Biochemist: What are the two sequences?

Structural biologist: The target is a DNA alkylation repair enzyme from Bacilli, or possibly one domain of it: MKRPWDRYTYCQVFENLRDEQLASPMEAYMKHNFPFLGIKSPARNEALKNYFAEHEIPEKQQLFKEVWEIYQLPEREYQYVAIALLSKKIKALTFEDLSFIEKLITEKSWWDSVDSIAPSIVGEIVKKDRPNGEKVMRLWSDSDNMWLNRSAILHQLKYKNETNENILEEIILNHAESNEFFIQKAIGWALREYAKTNPVFVQQFVEVNELKPLSKREALKHFK

The starting design is an 85-residue minibinder: VKAEFLDIWENDDGSFTGMFLLIYSDKVKIYVNARLDPDDDEDDIDLDIDVEADESVSEDEIEKLVDESSKYVLKEFRKALRKRR

A model of the two together, with the target as the first chain:
């Protein structure tokens, strides 16, 4: 029998794992963009697993409020565990919820949080409702926010045979001239991953189009 | 060399991620993100390398330290992979 949800006990699990000695190098690794509790990924994942085995998870209406409140806490692991909490209800999310997901992507943005949201949560939402989800992905592609651009590029990362090649091309070409490192890497990563499914498409795409050297090198990394 | 910080873990989809901070001096820090997708072998480990170096550090020294860092990271990442098999 699971215990009722309580934000305080959830956050306290991670606060009790605080390690000031680990916090400093973790902060340095993230370019001092965020303070850290000092919890490495294996310990954090184990704590998450144990909490979710013993506790109820809020339904969507309350869930968004709880996720947002935890996301506002200063230490970076709180953003990680807020995203993990949201992910427990990924099947209940619809394209209308992308406005909330957008807030998470655009607040306290760095590659670590964005990459934990875009291929998984955004990808699942869009896959369930392609017409509406892809309209949102085009809006994100046209946004001034680089992290929404990266999310649009990466939303199909796990789709394999279900990839919409037309929107993949459209979004990548929209950003092919970007000088932003995180955009060039996202393009390379998306193409590298899709090459495992359709290598002919990726090879031809890179041959026909002018990509930045980094994007091209990453896209073709596993070709010999 | 020894990492100032390292964190290596398996993701829910079976992929592995590693984060490494290598401090060679007060003038050179190297940040590495390592990733291996679930179906790839350990020769396909992707390394993203970022170098923070003072202007006094030569390009040749930076290249040497990047090579050293890459070898260290691959060794540690492969070691972690083998323990999980």
């Amino acid at each position: 029998m699971k215990r009722p949800w309580d934000r305080y006990t959830y956050c306290q699990v991670f606060e009790n794992l605080r390690d000031e000695q680990l916090a400093s190098p973790m902060e340095a690794y993230m370019k001092h963009n965020f303070p850290f509790l000092g919890i490495k990924s294996p310990a954090r994942n184990e704590a998450l697993k144990n909490y979710f085995a013993e506790h109820e998870i809020p339904e969507k209406q309350q869930l968004f409020k709880e996720v947002w409140e935890i996301y506002q806490l200063p230490e970076r692991e709180y953003q990680y565990v807020a995203i993990a909490l949201l992910s427990k209800k990924i099947k209940a999310l619809t394209f209308e919820d992308l406005s909330f997901i957008e807030k998470l992507i655009t607040e306290k943005s760095w590659w670590d949080s964005v990459d934990s949201i875009a291929p998984s949560i955004v990808g699942e939402i869009v896959k369930k409702d392609r017409p509406n989800g892809e309209k949102v992905m085009r809006l994100w592609s046209d946004s001034d926010n680089m992290w929404l651009n990266r999310s649009a590029i990466l939303h199909q990362l796990k789709y394999k045979n279900e990839t919409n090649e037309n929107i993949l091309e459209e979004i990548i070409l929209n950003h092919a001239e970007s000088n932003e490192f995180f955009i060039q890497k996202a393009i390379g990563w998306a193409l590298r991953e899709y090459a495992k499914t359709n290598p002919v498409f990726v090879q031809q795409f890179v041959e026909v189009n002018e990509l930045k050297p980094l994007s091209k090198r990453e896209a073709l990394k596993h070709f010999k | 060399v020894k990492a100032e910080f390292l964190d290596i873990w398996e993701n829910d989809d079976g992929s592995f991620t590693g984060m490494f901070l290598l401090i060679y001096s007060d003038k050179v820090k190297i940040y590495v993100n390592a990733r291996l997708d679930p179906d790839d072998d350990e020769d396909d480990i992707d390394l993203d390398i970022d170098v923070e170096a003072d202007e006094s550090v030569s390009e040749d020294e930076i290249e040497k330290l990047v090579d050293e860092s890459s070898k260290y990271v691959l060794k540690e990442f492969r070691k972690a992979l083998r323990k999980r098999r």

Biochemist: And the site?

Structural biologist: The binder's sheet lies across a mostly helical surface, with target Pro25, Tyr29 and Trp111 on one side and Lys185, Arg192 and Lys196 on the other. All structures here are predicted, and each replacement's effect is inferred from those predictions rather than measured. Replacements are always in the binder, and the residues they touch belong to the target.

Biochemist: The first round makes E4Q, W9F, M19L and D44Y. What do the old residues touch?

Structural biologist: Glu4 grazes Pro25, Trp9 rests on Ser41 and Pro42, Met19 on Tyr29, Met30 and Trp111, and Asp44 on His222. The set is computed to be unfavorable. Phe9 loses Pro42, Leu19 loses Met30 and binder Phe5 leaves its hydrophobic patch, so thinner packing may be responsible.

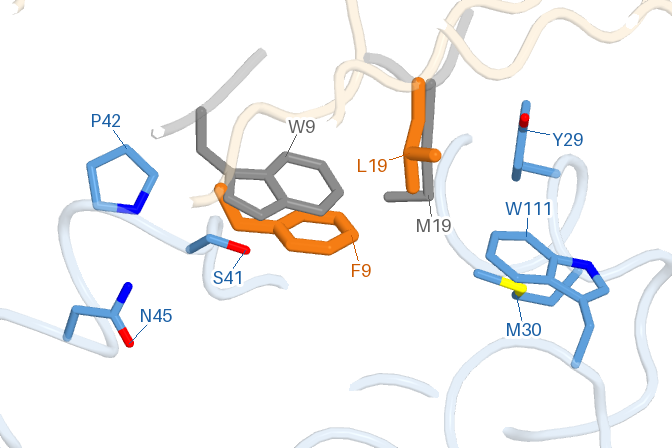
M19L and W9F near target Tyr29, Met30, Ser41, Pro42 and Trp111, with old side chains gray, new ones orange and target residues blue. In every panel, a dashed line is a polar contact in that particular model; some don't hold up in repeat predictions, and the text doesn't count them.

Biochemist: What about E4Y, I30V, D44L and K71E?

Structural biologist: Glu4 skims Pro25 and Asp44 meets His222, while Ile30 and Lys71 have no steady partner. These are predicted to diminish binding. Tyr4 settles on Pro25, but the pose shifts, Leu44 leaves His222, and binder Phe5 loses Pro25, Met26 and Tyr29, probably outweighing the gain.

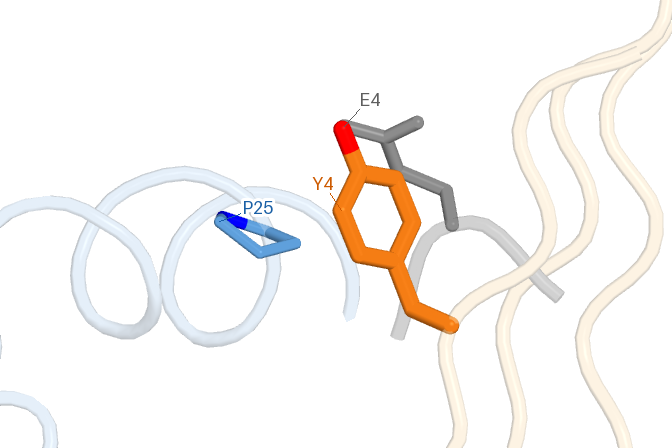
E4Y beside target Pro25.

Biochemist: And W9R, M19I, D46Y and D50Q?

Structural biologist: Trp9 and Met19 supply the packing already described; Asp46 forms salt bridges with Arg192 and Lys221, and Asp50 with Lys31. The combination is computed to be strongly unfavorable. No reliable pose emerges, though trading acids away and adding arginine plausibly suits this basic surface poorly.

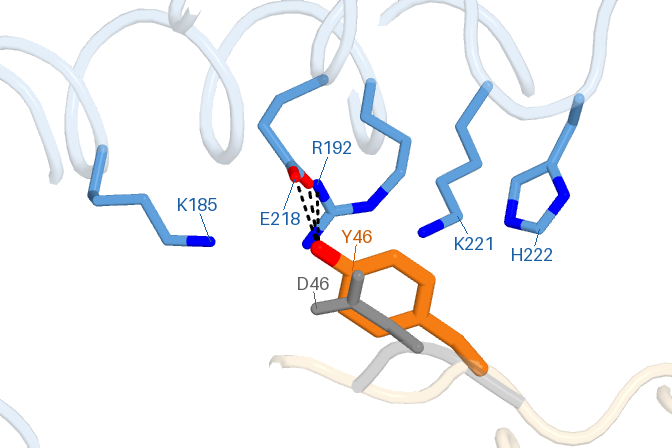
D46Y among target Lys185, Arg192, Glu218, Lys221 and His222.

Biochemist: Next come N33R and E52D.

Structural biologist: Asn33, on the third strand, brushes Tyr29 and Trp111; Glu52 has no steady contact. The pair is predicted to diminish binding sharply. Arg33 lies on Trp111 and pairs with Asp115, but sits near the like-charged Arg150, and binder Phe5 again slips off its patch. Either replacement could be responsible.

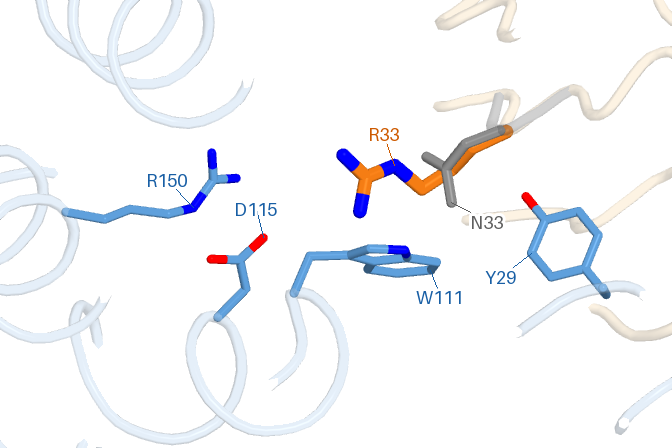
N33R with target Tyr29, Trp111, Asp115 and Arg150.

Biochemist: How do E4F, L6D, D7E and M19K fare?

Structural biologist: Glu4 hardly reaches Pro25, Leu6 makes a backbone hydrogen bond to Lys40, Asp7 hydrogen-bonds to Ser41, and Met19 spans Tyr29, Met30 and Trp111. This set is predicted to boost binding and becomes the running best. Phe4 covers Pro25 and Ala28, Asp6 and Glu7 preserve the hydrogen bonds, and binder Leu47 gains a backbone bond to Lys221, although Lys19 retains only Tyr29. Added nonpolar packing and extra acid near Lys40 may help, but neither is isolated.

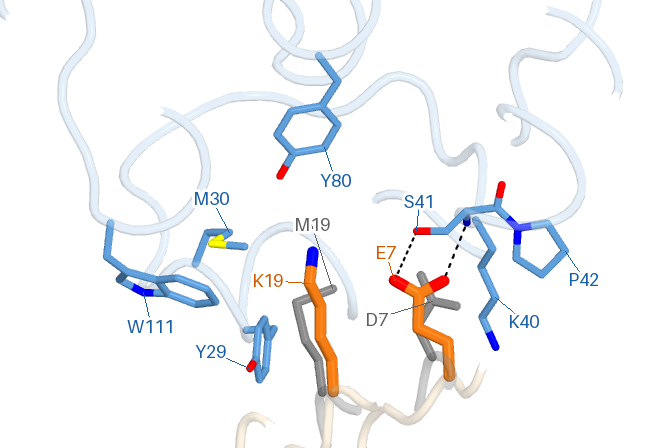
D7E and M19K near target Tyr29, Met30, Lys40, Ser41 and Trp111.

Biochemist: On that design, what do F20L, D39L, D48I and D50E do?

Structural biologist: Phe20 and Asp39 only graze Tyr29 and Lys160, respectively. Asp48 pairs with Lys185, and Asp50 with Lys31 while resting on Phe181. Together they are computed to be highly unfavorable. Glu50 keeps Lys31 but loses Phe181, and Ile48 cannot form a salt bridge, a likely cost beside Lys185.

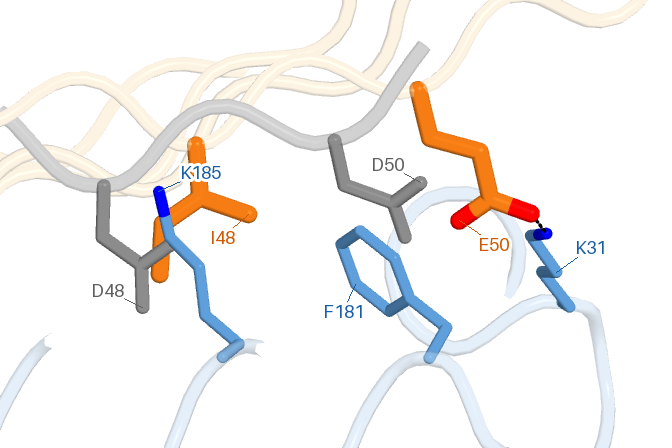
D48I and D50E with target Lys31, Phe181 and Lys185.

Biochemist: Then D6V, K19D, N33D and D50G?

Structural biologist: Asp6 bonds to Lys40 through its backbone, Lys19 lies on Tyr29, Asn33 on Trp111, and Asp50 engages Lys31 and Phe181. They are predicted to diminish binding greatly. Asp19 gains a hydrogen bond to Tyr29, but the other three contacts go, as does binder Arg35's with Trp189. Those scattered losses probably dominate.

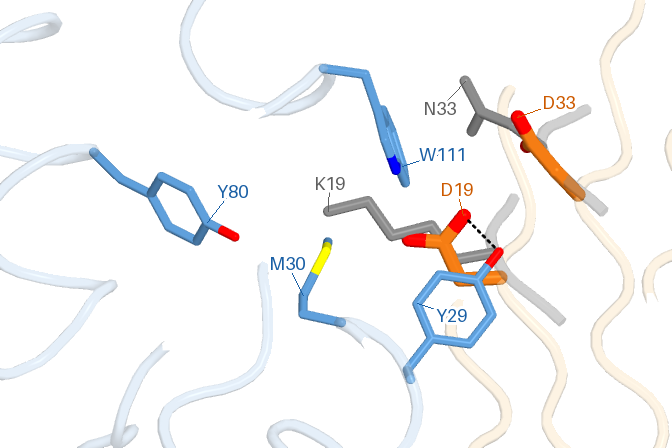
K19D and N33D near target Tyr29, Met30, Tyr80 and Trp111.

Biochemist: What happens with E7R and Y31F?

Structural biologist: Glu7 leans on Lys40 and hydrogen-bonds to Ser41, backbone included; Tyr31 lies against Tyr29 and Lys31. The outcome is computed to be very unfavorable, and the binder has no dependable placement. Arginine might miss those hydrogen bonds and repel Lys40, though the lost hydroxyl at 31 could also matter.

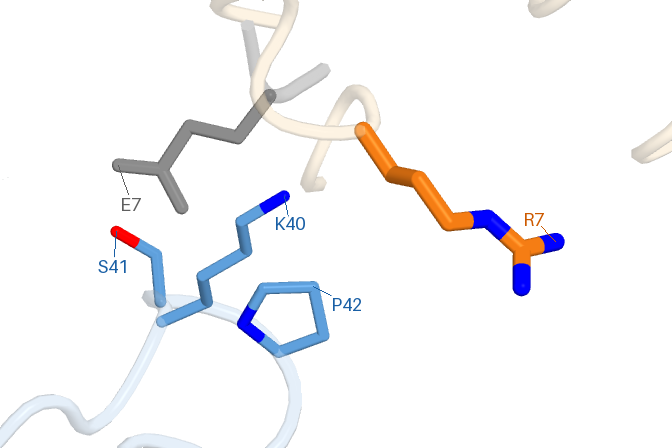
E7R, laid onto the earlier design's pose, with target Lys40, Ser41 and Pro42.

Biochemist: And F4E, D40Q, L47Q and I49G?

Structural biologist: Phe4 covers Pro25 and Ala28, Asp40 pairs with Lys196, and Leu47 and Ile49 make backbone bonds to Lys221 and Lys185. Predicted binding is about unchanged, so the running best stays. Only Gln47 keeps its contact, but binder Asp46 picks up Lys196, perhaps compensating. Phe4's packing seems dispensable here.

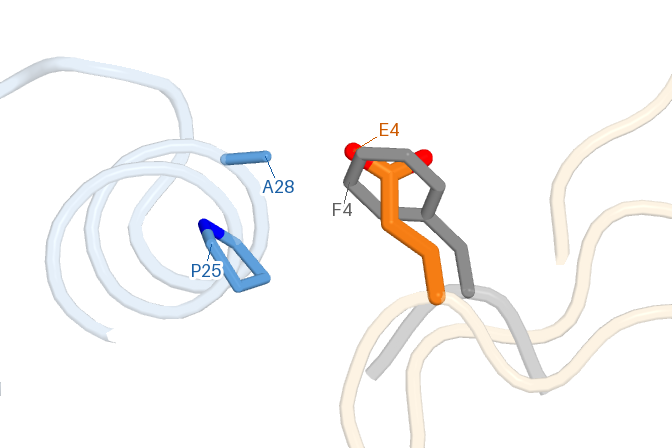
F4E beside target Pro25 and Ala28.

Biochemist: What about F5Y with D6P?

Structural biologist: Phe5 nestles among Pro25, Met26, Tyr29 and Lys40, while Asp6 makes its backbone bond to Lys40. A large drop in binding is predicted. Tyr5 loses Pro25 and Tyr29, and Pro6 loses Lys40. Proline lacks an amide hydrogen and distorts strands, so it may unseat its neighbor, or the added hydroxyl may fit badly.

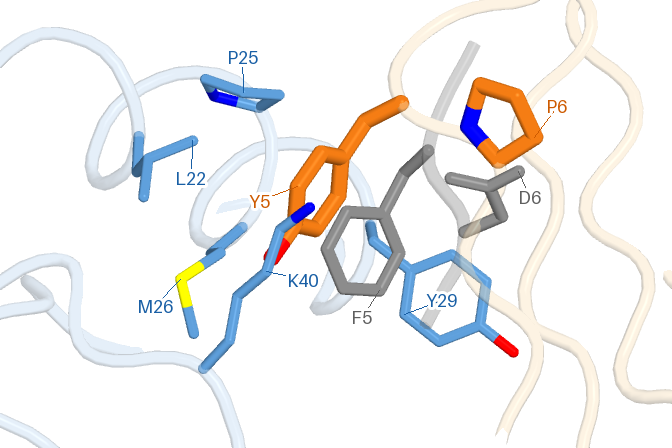
F5Y and D6P near target Pro25, Met26, Tyr29 and Lys40.

Biochemist: How about Y31W and R35W?

Structural biologist: Tyr31 contacts Tyr29 and Lys31; Arg35 lies on Trp189, close to Arg192. This pair is computed to be unfavorable. Trp31 adds a hydrogen bond to Tyr29's backbone, but binder Val32 loses its own bond to Tyr29, Trp35 misses Trp189, and binder Asp40 parts from Lys196. The bulkier rings may disturb the sheet's fit.

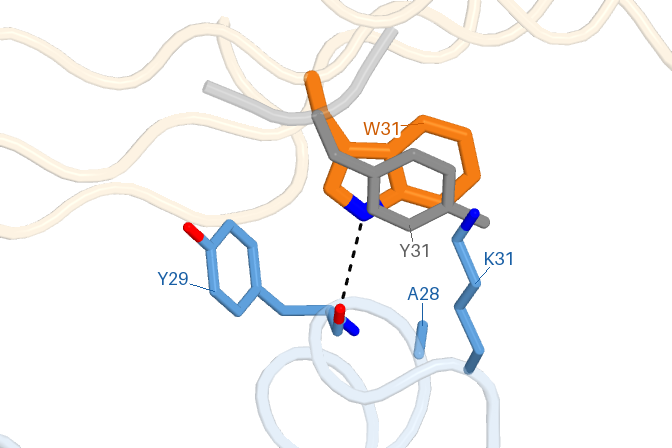
Y31W with target Ala28, Tyr29 and Lys31.

Biochemist: Now take V1M, E10Q, N33R and D50M.

Structural biologist: Val1 and Glu10 have no steady partners, Asn33 touches Trp111, and Asp50 holds Lys31 and Phe181. The group is predicted to diminish binding. Arg33 again reaches Asp115, and Met50 lies on Phe181 and Phe182. However, the Lys31 salt bridge and binder Leu47's bond to Lys221 disappear, which may cost more.

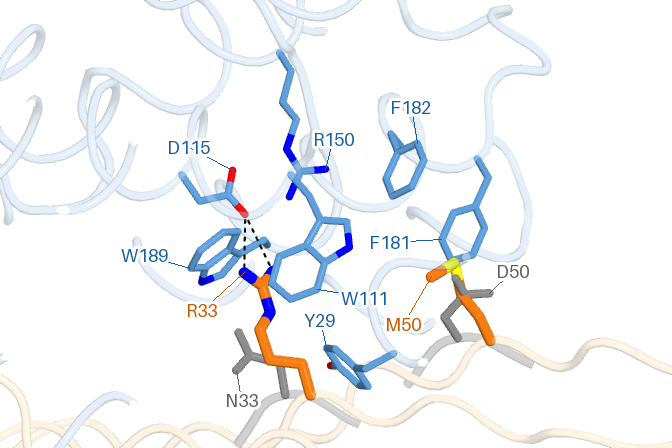
N33R and D50M near target Trp111, Asp115, Arg150, Phe181 and Phe182.

Biochemist: And K19Y with N33R?

Structural biologist: Lys19 touches just Tyr29, and Asn33 just Trp111. This pair is computed to be favorable and is carried forward as the running best. Tyr19 spreads over Tyr29, Met30 and Trp111, while Arg33 lies on Trp111 and pairs with Asp115, despite nearby Arg150. Arginine suits an aromatic ring next to an acid, and this time no other contacts are lost. That may explain the gain, though the credit cannot be divided.

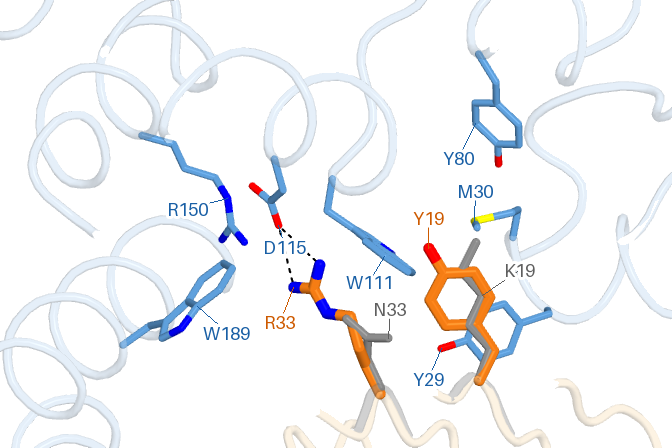
N33R and K19Y with target Tyr29, Met30, Trp111, Asp115 and Arg150.

Biochemist: From there, what do F4Y and E7D do?

Structural biologist: Phe4 rests on Pro25, and Glu7 engages Lys40 and Ser41. The replacements are predicted to diminish binding severely. No trustworthy pose remains, so contacts cannot explain why such conservative changes cost so much.

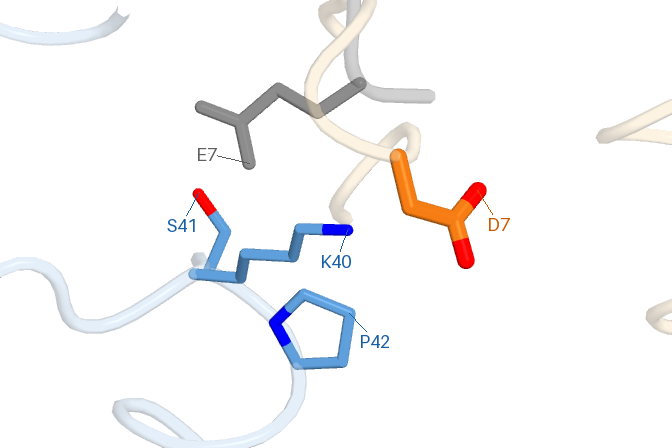
E7D beside target Lys40, Ser41 and Pro42.

Biochemist: What if E7D comes with Y19Q?

Structural biologist: Glu7 has those same partners, and Tyr19 covers Tyr29, Met30 and Trp111. The change is computed to be roughly neutral, leaving the running best in place. Asp7 preserves the Ser41 hydrogen bonds, while Gln19 keeps only Tyr29. New salt bridges, from binder Asp6 to Lys40 and binder Asp46 to Lys221, may offset the lost packing.

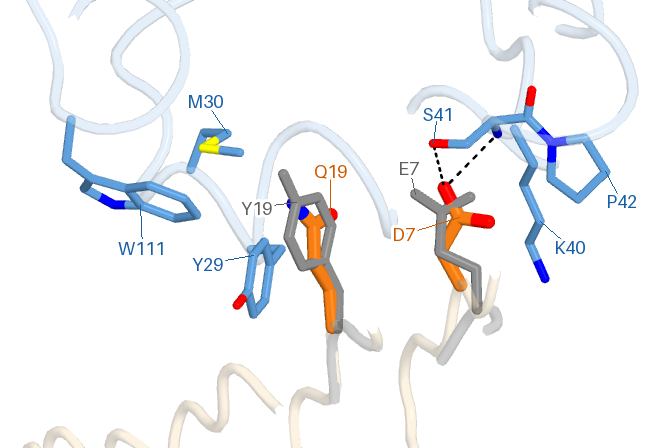
E7D and Y19Q near target Tyr29, Met30, Lys40, Ser41 and Trp111.

Biochemist: And F4Y with G18A?

Structural biologist: Phe4 sits on Pro25; Gly18 has no steady contact. The pairing is computed to be strongly unfavorable, again without a credible pose. Suspicion falls on F4Y, shared by two such results, but it never appears alone, and Tyr4 does reach Pro25 in the second round.

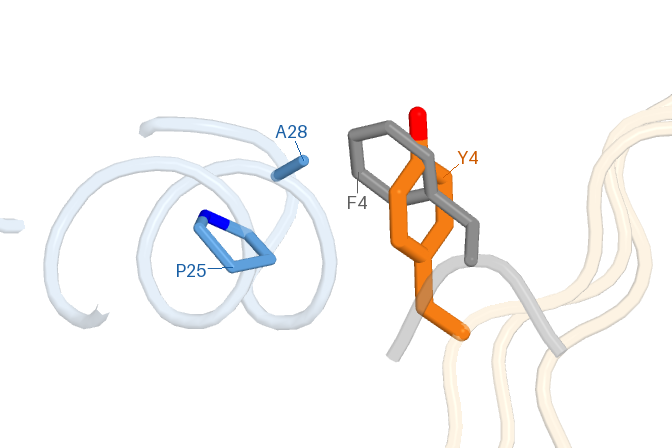
F4Y beside target Pro25 and Ala28.

Biochemist: What about F4V, F5L, W9L and L21Q?

Structural biologist: Phe4 and Phe5 cover the patch around Pro25, Trp9 meets Ser41 and Pro42, and Leu21 lies on Ala28 and Tyr29. Binding is predicted to diminish steeply, with no convincing placement. Shrinking three aromatics and making a leucine polar probably removes too much hydrophobic surface.

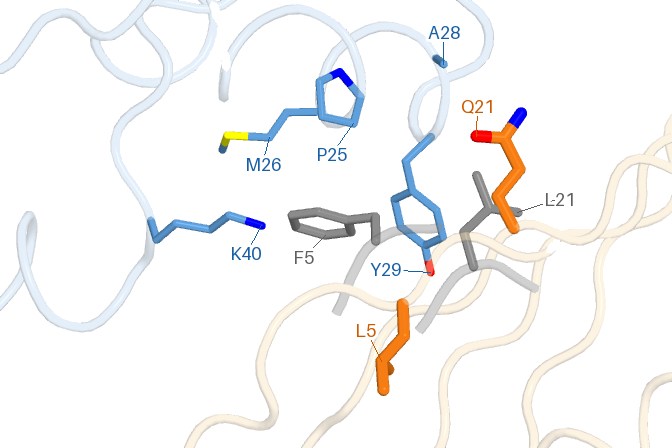
F5L and L21Q near target Pro25, Met26, Ala28, Tyr29 and Lys40.

Biochemist: Which design is best overall?

Structural biologist: The one carrying E4F, L6D, D7E, M19Y and N33R. Its interface is confidently modeled, and it is predicted to bind far better than the start: VKAFFDEIWENDDGSFTGYFLLIYSDKVKIYVRARLDPDDDEDDIDLDIDVEADESVSEDEIEKLVDESSKYVLKEFRKALRKRR

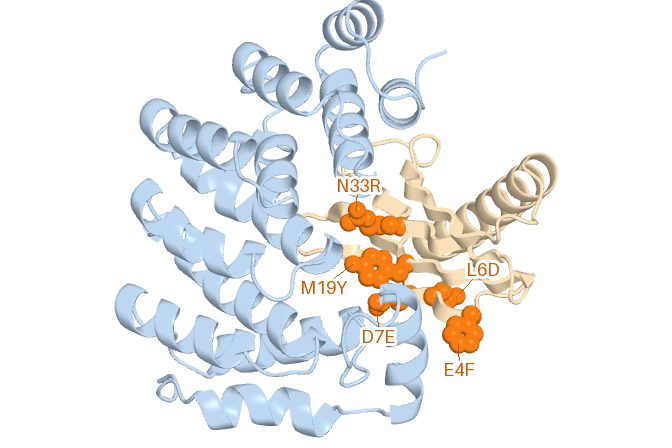
The final complex, with the target pale blue, the binder pale orange and side chains that differ from the start as orange spheres.

Biochemist: So what does this target want from a binder?

Structural biologist: The predictions favor hydrophobic cover from target Pro25 to Met30, supplied by binder Phe5, Leu21 and Tyr31, with Trp9 over target Pro42. Binder positions 4 and 19 carry aromatics in the best design but accept polar residues in some combinations. Position 7 suits either acid, hydrogen-bonded to target Ser41. Binder Arg33, alongside Tyr19, fits target Trp111 and Asp115, and binder Arg35 lies on target Trp189.

They also favor acids facing the target's basic residues: binder Asp46 at Arg192, Asp48 at Lys185, Asp50 at Lys31, and Asp37 at Lys196, where Asp40 appears less essential. Backbone bonds from binder positions 6 and 32 are worth preserving.

They argue against dislodging binder Phe5, removing the fourth strand's acids, or introducing Pro6, Arg7, Tyr4 or tryptophans at 31 and 35. Each warning rests on combined replacements, so none is established for one residue alone.